# Sequence variants of a minibinder against aspartate 1-decarboxylase

Target, aspartate 1-decarboxylase: MLRFALKSKIHRAKVTHTNLYYEGSITIDEDLLVATDIKPNELVQVVNLNTGARFESYAIRGEKGTGIIGLNGGAARLGQIGDYLLIFTFCLIETVDFSSHKPKIIRVDEQNKPMK

Starting binder: NFLKELFDRLADQLVAADEEGDNPELDAYFAIEYDPNDPDNPAYGKSREEVIRAFVEEQGDEDALKALQ

All structures and binding outcomes described here come from prediction rather than measurement.

## Helix 4 and the target surface around Leu92

Design 1 introduces Ala67Leu into the starting binder, the initial template, where Ala67 in helix 4 makes no steady target contact. The binder bearing this mutation is predicted to engage the target far more tightly than the template does. Leu67 reaches target Leu2, Leu92, Ile93 and Glu94, probably covering a largely nonpolar patch that alanine is too short to reach. This design becomes the template.

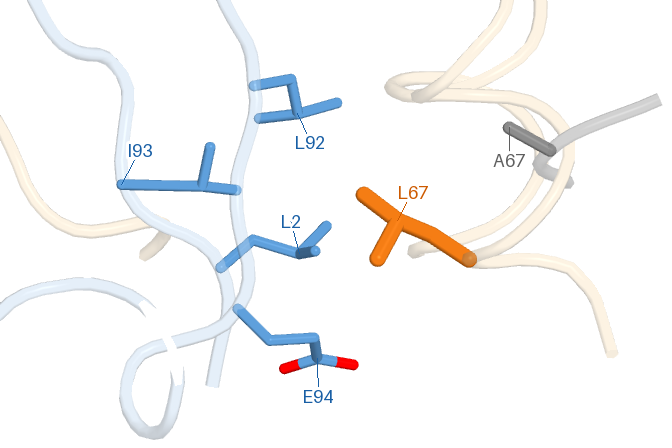
Ala67Leu beside target Leu2, Leu92, Ile93 and Glu94, with the earlier binder superposed on the new pose (old side chain gray, new side chain orange, target residues blue). Only one of the repeated predictions is pictured each time, with dashes for its possible hydrogen bonds; the text counts only contacts that most of the models share.

## Contacts around target Phe4, Phe90 and Phe98

Design 2 makes Ile32Met in the loop after helix 2, where Ile32 forms a backbone hydrogen bond with target Phe4. With Ile32Met in place, predicted binding falls. Methionine keeps the bond and lies against Phe4, but binder Leu10 loses its own contact with that residue. A flexible, unbranched side chain may support this extended stretch of backbone less well.

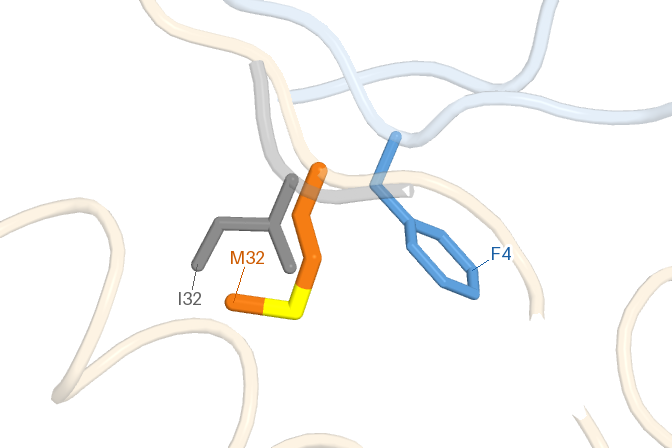
Ile32Met next to target Phe4.

Design 3 carries Tyr29Gly, removing a helix 2 ring that rests against target Phe98 and His101. In the template, this mutation appears unfavorable to modelled binding. Gly29 only grazes Phe98, and binder Asp61 loses a hydrogen bond to the backbone of target Leu92. Both the lost ring contacts and the flexibility of glycine could contribute.

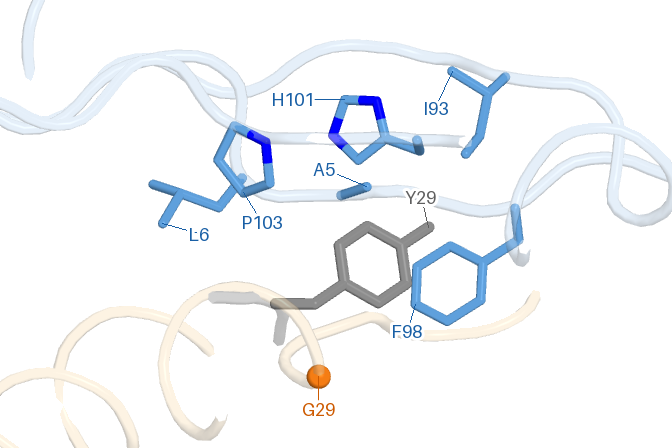
Tyr29Gly with nearby target residues, including Phe98, His101 and Pro103.

Design 4 places Ile32Leu at the loop position whose backbone pairs with target Phe4. Its computed effect, relative to the template, is to reduce binding greatly. The backbone bond survives, but binder Leu10 again parts from target Phe4. Neither leucine nor methionine branches at the β-carbon, which suggests that the shape of isoleucine matters here beyond its hydrophobicity.

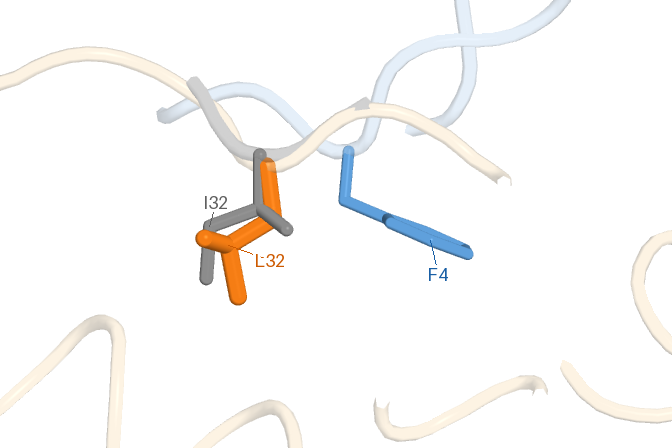
Ile32Leu next to target Phe4.

Design 5 adds a hydroxyl through Phe30Tyr, at a loop residue in marginal contact with target Phe4, Ala5 and Leu6. This binder is expected to hold the target less tightly than the template does. Tyr30 still skims Ala5 and Leu6 but no longer Phe4. Such faint contacts do not clearly explain the decline.

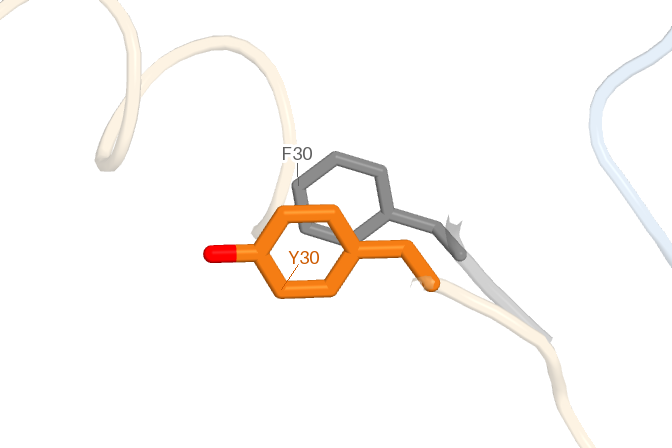
Phe30Tyr, with no target residue near enough to be drawn.

Design 6 makes Phe55Arg in helix 3, where the ring sits among target Phe4, Phe90, Cys91 and Leu92. With arginine in place, predicted binding falls steeply. The variant cannot be placed reliably on the target, so its contacts are unknown. The likely cause is the cost of burying a charge in a hydrophobic cluster while removing its aromatic partner.

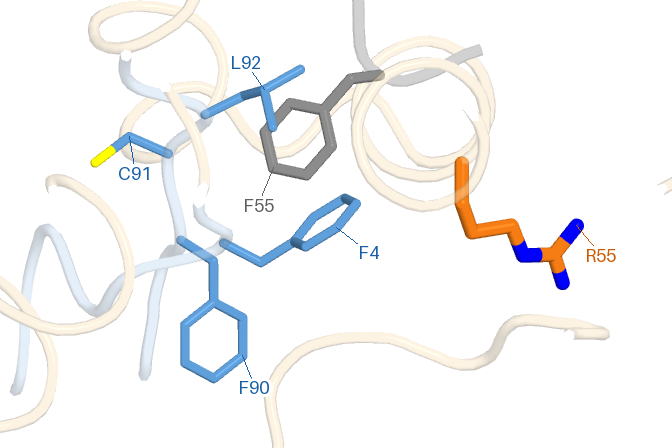
Phe55Arg superposed on the template's pose, with target Phe4, Phe90, Cys91 and Leu92.

Design 7, Tyr29Ser, replaces the ring that meets target Phe98 and His101 with a small polar group. The prediction marks it as strongly unfavorable to binding. Ser29 hardly reaches Phe98, and the bond from binder Asp61 to target Leu92 is again absent. The contacts do not show why the penalty is larger than with glycine.

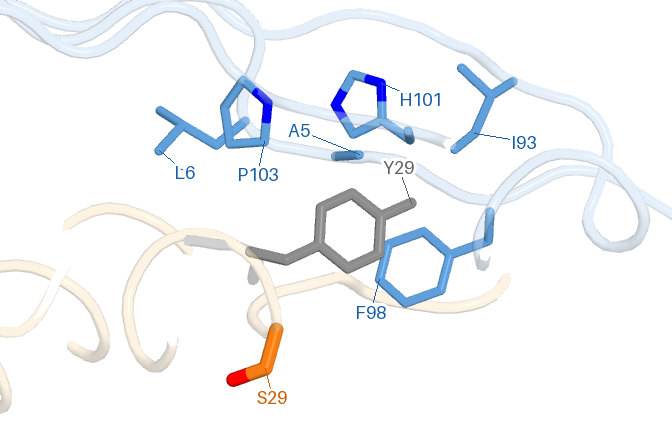
Tyr29Ser facing the target surface around Phe98, His101 and Pro103.

Design 8 combines Leu10Met/Gln59Tyr. Leu10 in helix 1 contacts target Phe4 and Phe90, while Gln59 in helix 3 lies against target Leu43. The modelled effect of the pair is to reduce binding relative to the template. Met10 touches target Phe88 and Phe90 but leaves Phe4, and Tyr59 touches Phe90 as well as Leu43. The lost Phe4 contact may matter, but the two mutations cannot be judged separately.

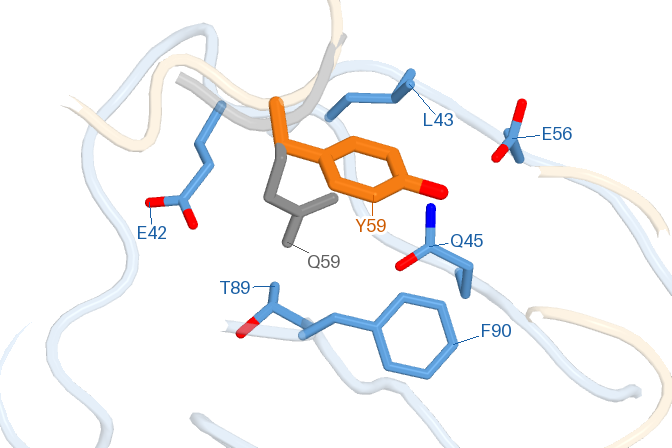
Gln59Tyr amid target residues including Leu43, Gln45, Glu56 and Phe90.

## The charged flank at target Arg54, Lys9 and Arg107

Design 9 makes Asp8Asn in helix 1, where the aspartate just brushes target Arg54. The resulting binder is predicted to engage the target less tightly than the template does. Asn8 remains in similarly faint contact, so the geometry explains little, although removing the negative charge may weaken a longer-range attraction to the arginine.

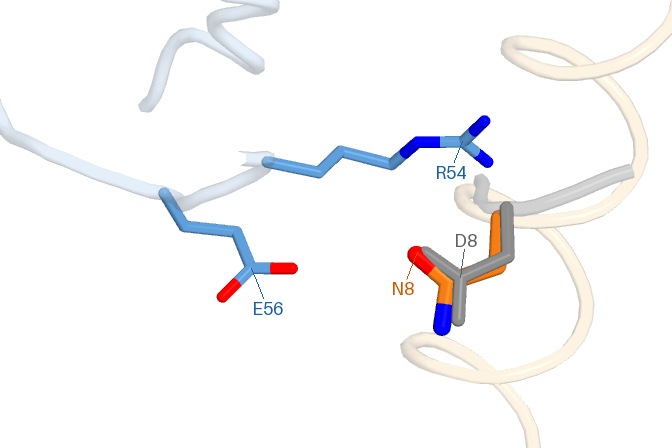
Asp8Asn near target Arg54 and Glu56.

Design 10 introduces Asp22Ile in the loop after helix 1, where Asp22 forms a salt bridge with target Arg107. With this mutation, computed binding drops sharply. No dependable bound arrangement emerges for the variant. Isoleucine cannot pair with the arginine and may also suit the loop's conformation poorly.

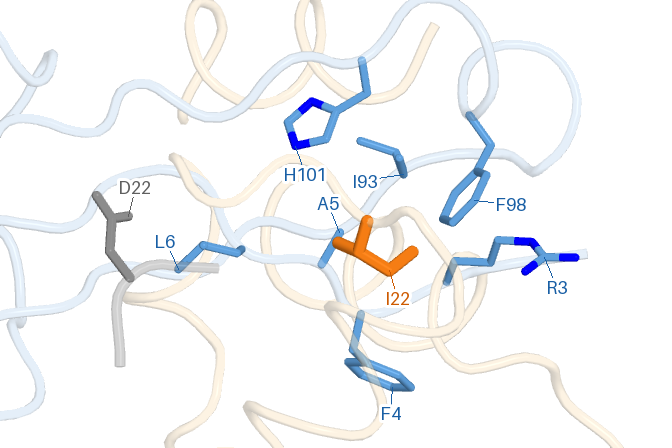
The Asp22Ile variant superposed on the template's pose, with target residues including Arg3, Phe4, Phe98 and His101.

Design 11 carries Asp27Gln in helix 2, at a residue that forms a salt bridge with target Lys9. Placed in the template, it seems unfavorable to predicted binding. Gln27 makes a hydrogen bond to Lys9 instead, and the bridge between binder Asp22 and target Arg107 disappears. A neutral amide is probably a poorer partner than a carboxylate for this basic patch.

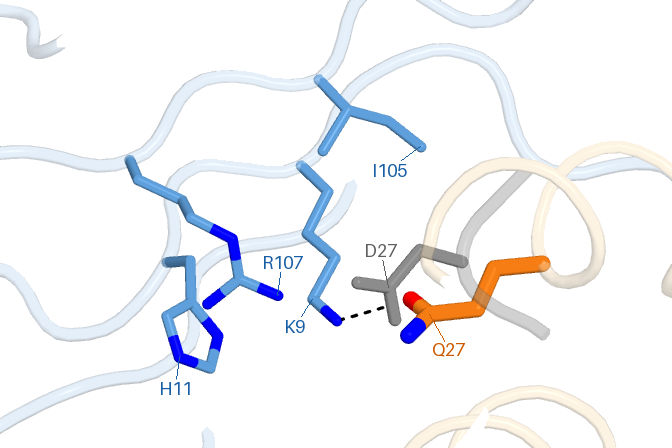
Asp27Gln with target Lys9, His11, Ile105 and Arg107.

## The hydrophobic face and its margins

Design 12 makes Tyr29Thr, exchanging the ring beside target Phe98 and His101 for a short, branched side chain. Its expected effect is to reduce binding relative to the template. Thr29 scarcely meets Phe98, and binder Asp61 loses its bond to target Leu92, as with glycine and serine. These small residues all give up the ring's contacts and are also comparatively poor helix formers, which may explain their shared direction.

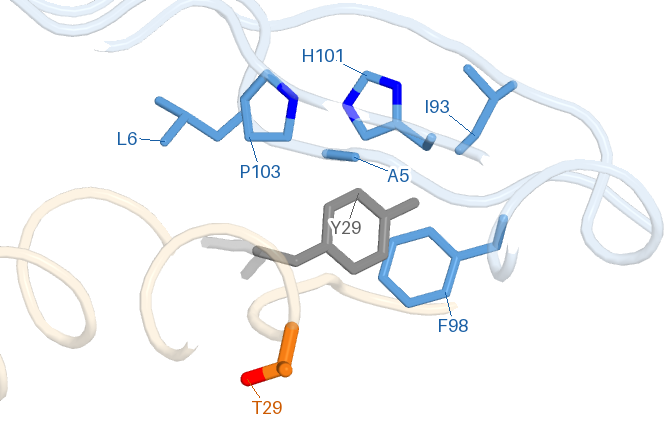
Tyr29Thr with surrounding target residues, including Phe98, His101 and Pro103.

Design 13 combines Leu6Ile/Gln59Thr. Leu6 in helix 1 touches target Phe4, and Gln59 touches target Leu43. The binder bearing both is predicted to engage the target more tightly than the template does. Ile6 stays on Phe4, and Thr59 forms a backbone hydrogen bond with Leu43. Binder Leu3 also reaches target Phe4 and binder Asp22 gains a salt bridge with target Lys9, although binder Tyr29 draws away from target Phe98.

The gain may reflect a small resettling of the whole interface, and neither mutation can be credited alone. The bond to Leu43 is unlikely to be sufficient, since it also appears in several less favorable designs. Both mutations join Ala67Leu in the template.

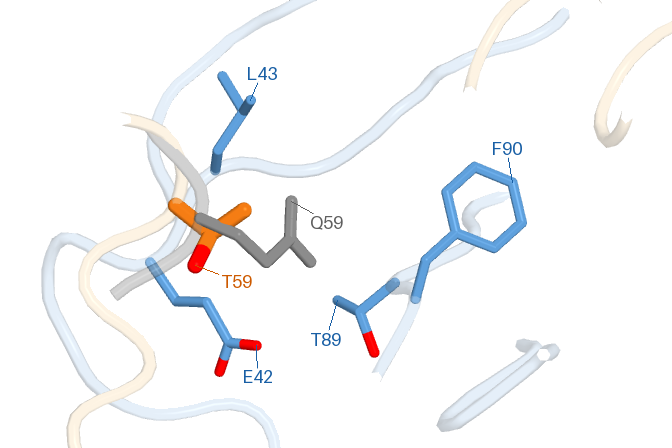
Gln59Thr beside target Glu42, Leu43, Thr89 and Phe90.

Design 14 introduces Ala31Ser at a loop residue lying against target Arg3 and Phe98. With serine in place, modelled binding stays about level. Ser31 retains both contacts and adds a hydrogen bond to Arg3, whose benefit may be offset by the cost of taking the hydroxyl out of water. The template keeps alanine.

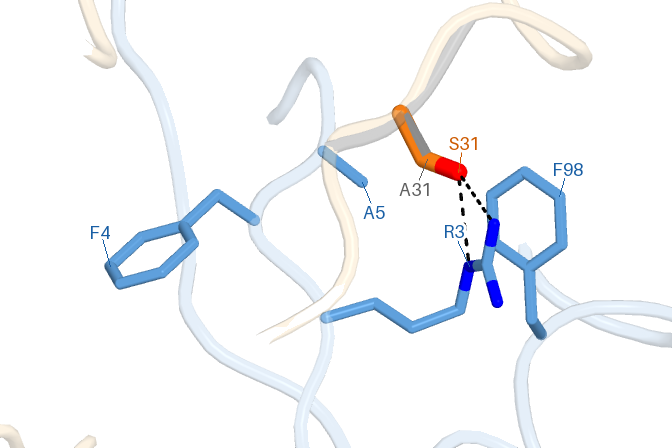
Ala31Ser with target Arg3, Phe4, Ala5 and Phe98.

Design 15 makes Arg48Val in helix 3, where arginine leans on target Leu2 and forms a salt bridge with target Glu94. The mutation appears essentially inconsequential for predicted binding. Val48 loses the bridge and only grazes Leu2, suggesting that the arginine's interactions bring little net benefit. It is not carried forward.

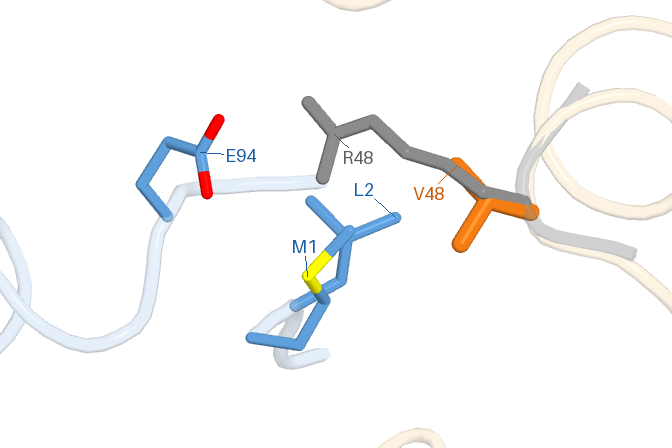
Arg48Val near target Met1, Leu2 and Glu94.

Design 16 carries Tyr29Lys, in a template whose Tyr29 now only brushes target Phe98. Its computed effect is to improve binding. Lys29 is likewise barely in reach of Phe98, while binder Asp18 gains a salt bridge with target Lys9. The local contacts do not explain the gain. Lysine may support helix 2 better than glycine, serine or threonine, but those entered an earlier template in which the ring had more contact to lose. Tyr29Lys joins the template.

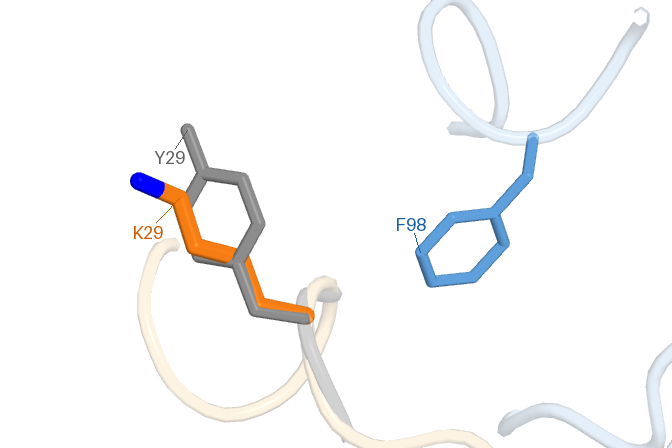
Tyr29Lys near target Phe98.

Design 17 makes Leu10Val, shortening the helix 1 side chain that spans target Phe4 and Phe90. This binder is predicted to engage the target far less tightly than the template does. Val10 keeps Phe90 but loses Phe4, as methionine does in design 8. Leucine probably has the length and shape to meet both rings, and valine is also less suited to a helix.

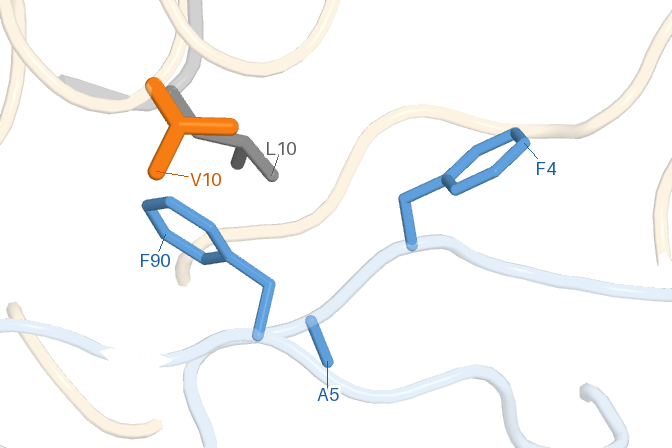
Leu10Val with target Phe4, Ala5 and Phe90.

## The interface as a whole

The best of the series is design 16, which carries Leu6Ile/Tyr29Lys/Gln59Thr/Ala67Leu. Its interface is modelled with confidence, and its predicted binding is far better than that of the starting binder.

Final binder: NFLKEIFDRLADQLVAADEEGDNPELDAKFAIEYDPNDPDNPAYGKSREEVIRAFVEETGDEDALKLLQ

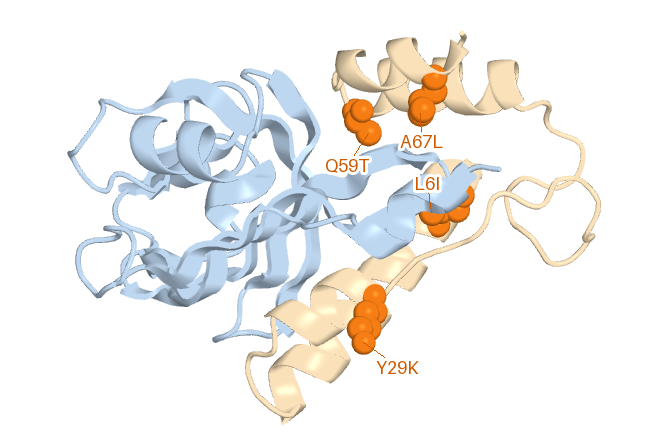
The final complex, with the target in pale blue, the binder in pale orange and side chains that differ from the start as orange spheres.

The predictions favor a binder that covers target Leu2, Phe4, Phe90 and Leu92 with closely fitting nonpolar side chains: an aromatic ring at binder position 55 and leucines at 10 and 67. Beside this core, binder residues 32 and 34 pair with the target backbone at Phe4 and Leu2, with β-branched isoleucine preferred at 32. On the flank, binder aspartates 18, 22 and 27 meet the basic patch formed by target Lys9 and Arg107. Aspartate is also preferred to asparagine at binder position 8.

Binder Ile6 and Thr59 are favored as a pair, and lysine suits position 29 in their presence, whereas Ser31 and Val48 are merely tolerated. The predictions argue against a charge at 55, a shorter side chain at 10, an added hydroxyl at 30, small residues with low helix propensity at 29, and removal of the carboxylates at 8, 22 or 27.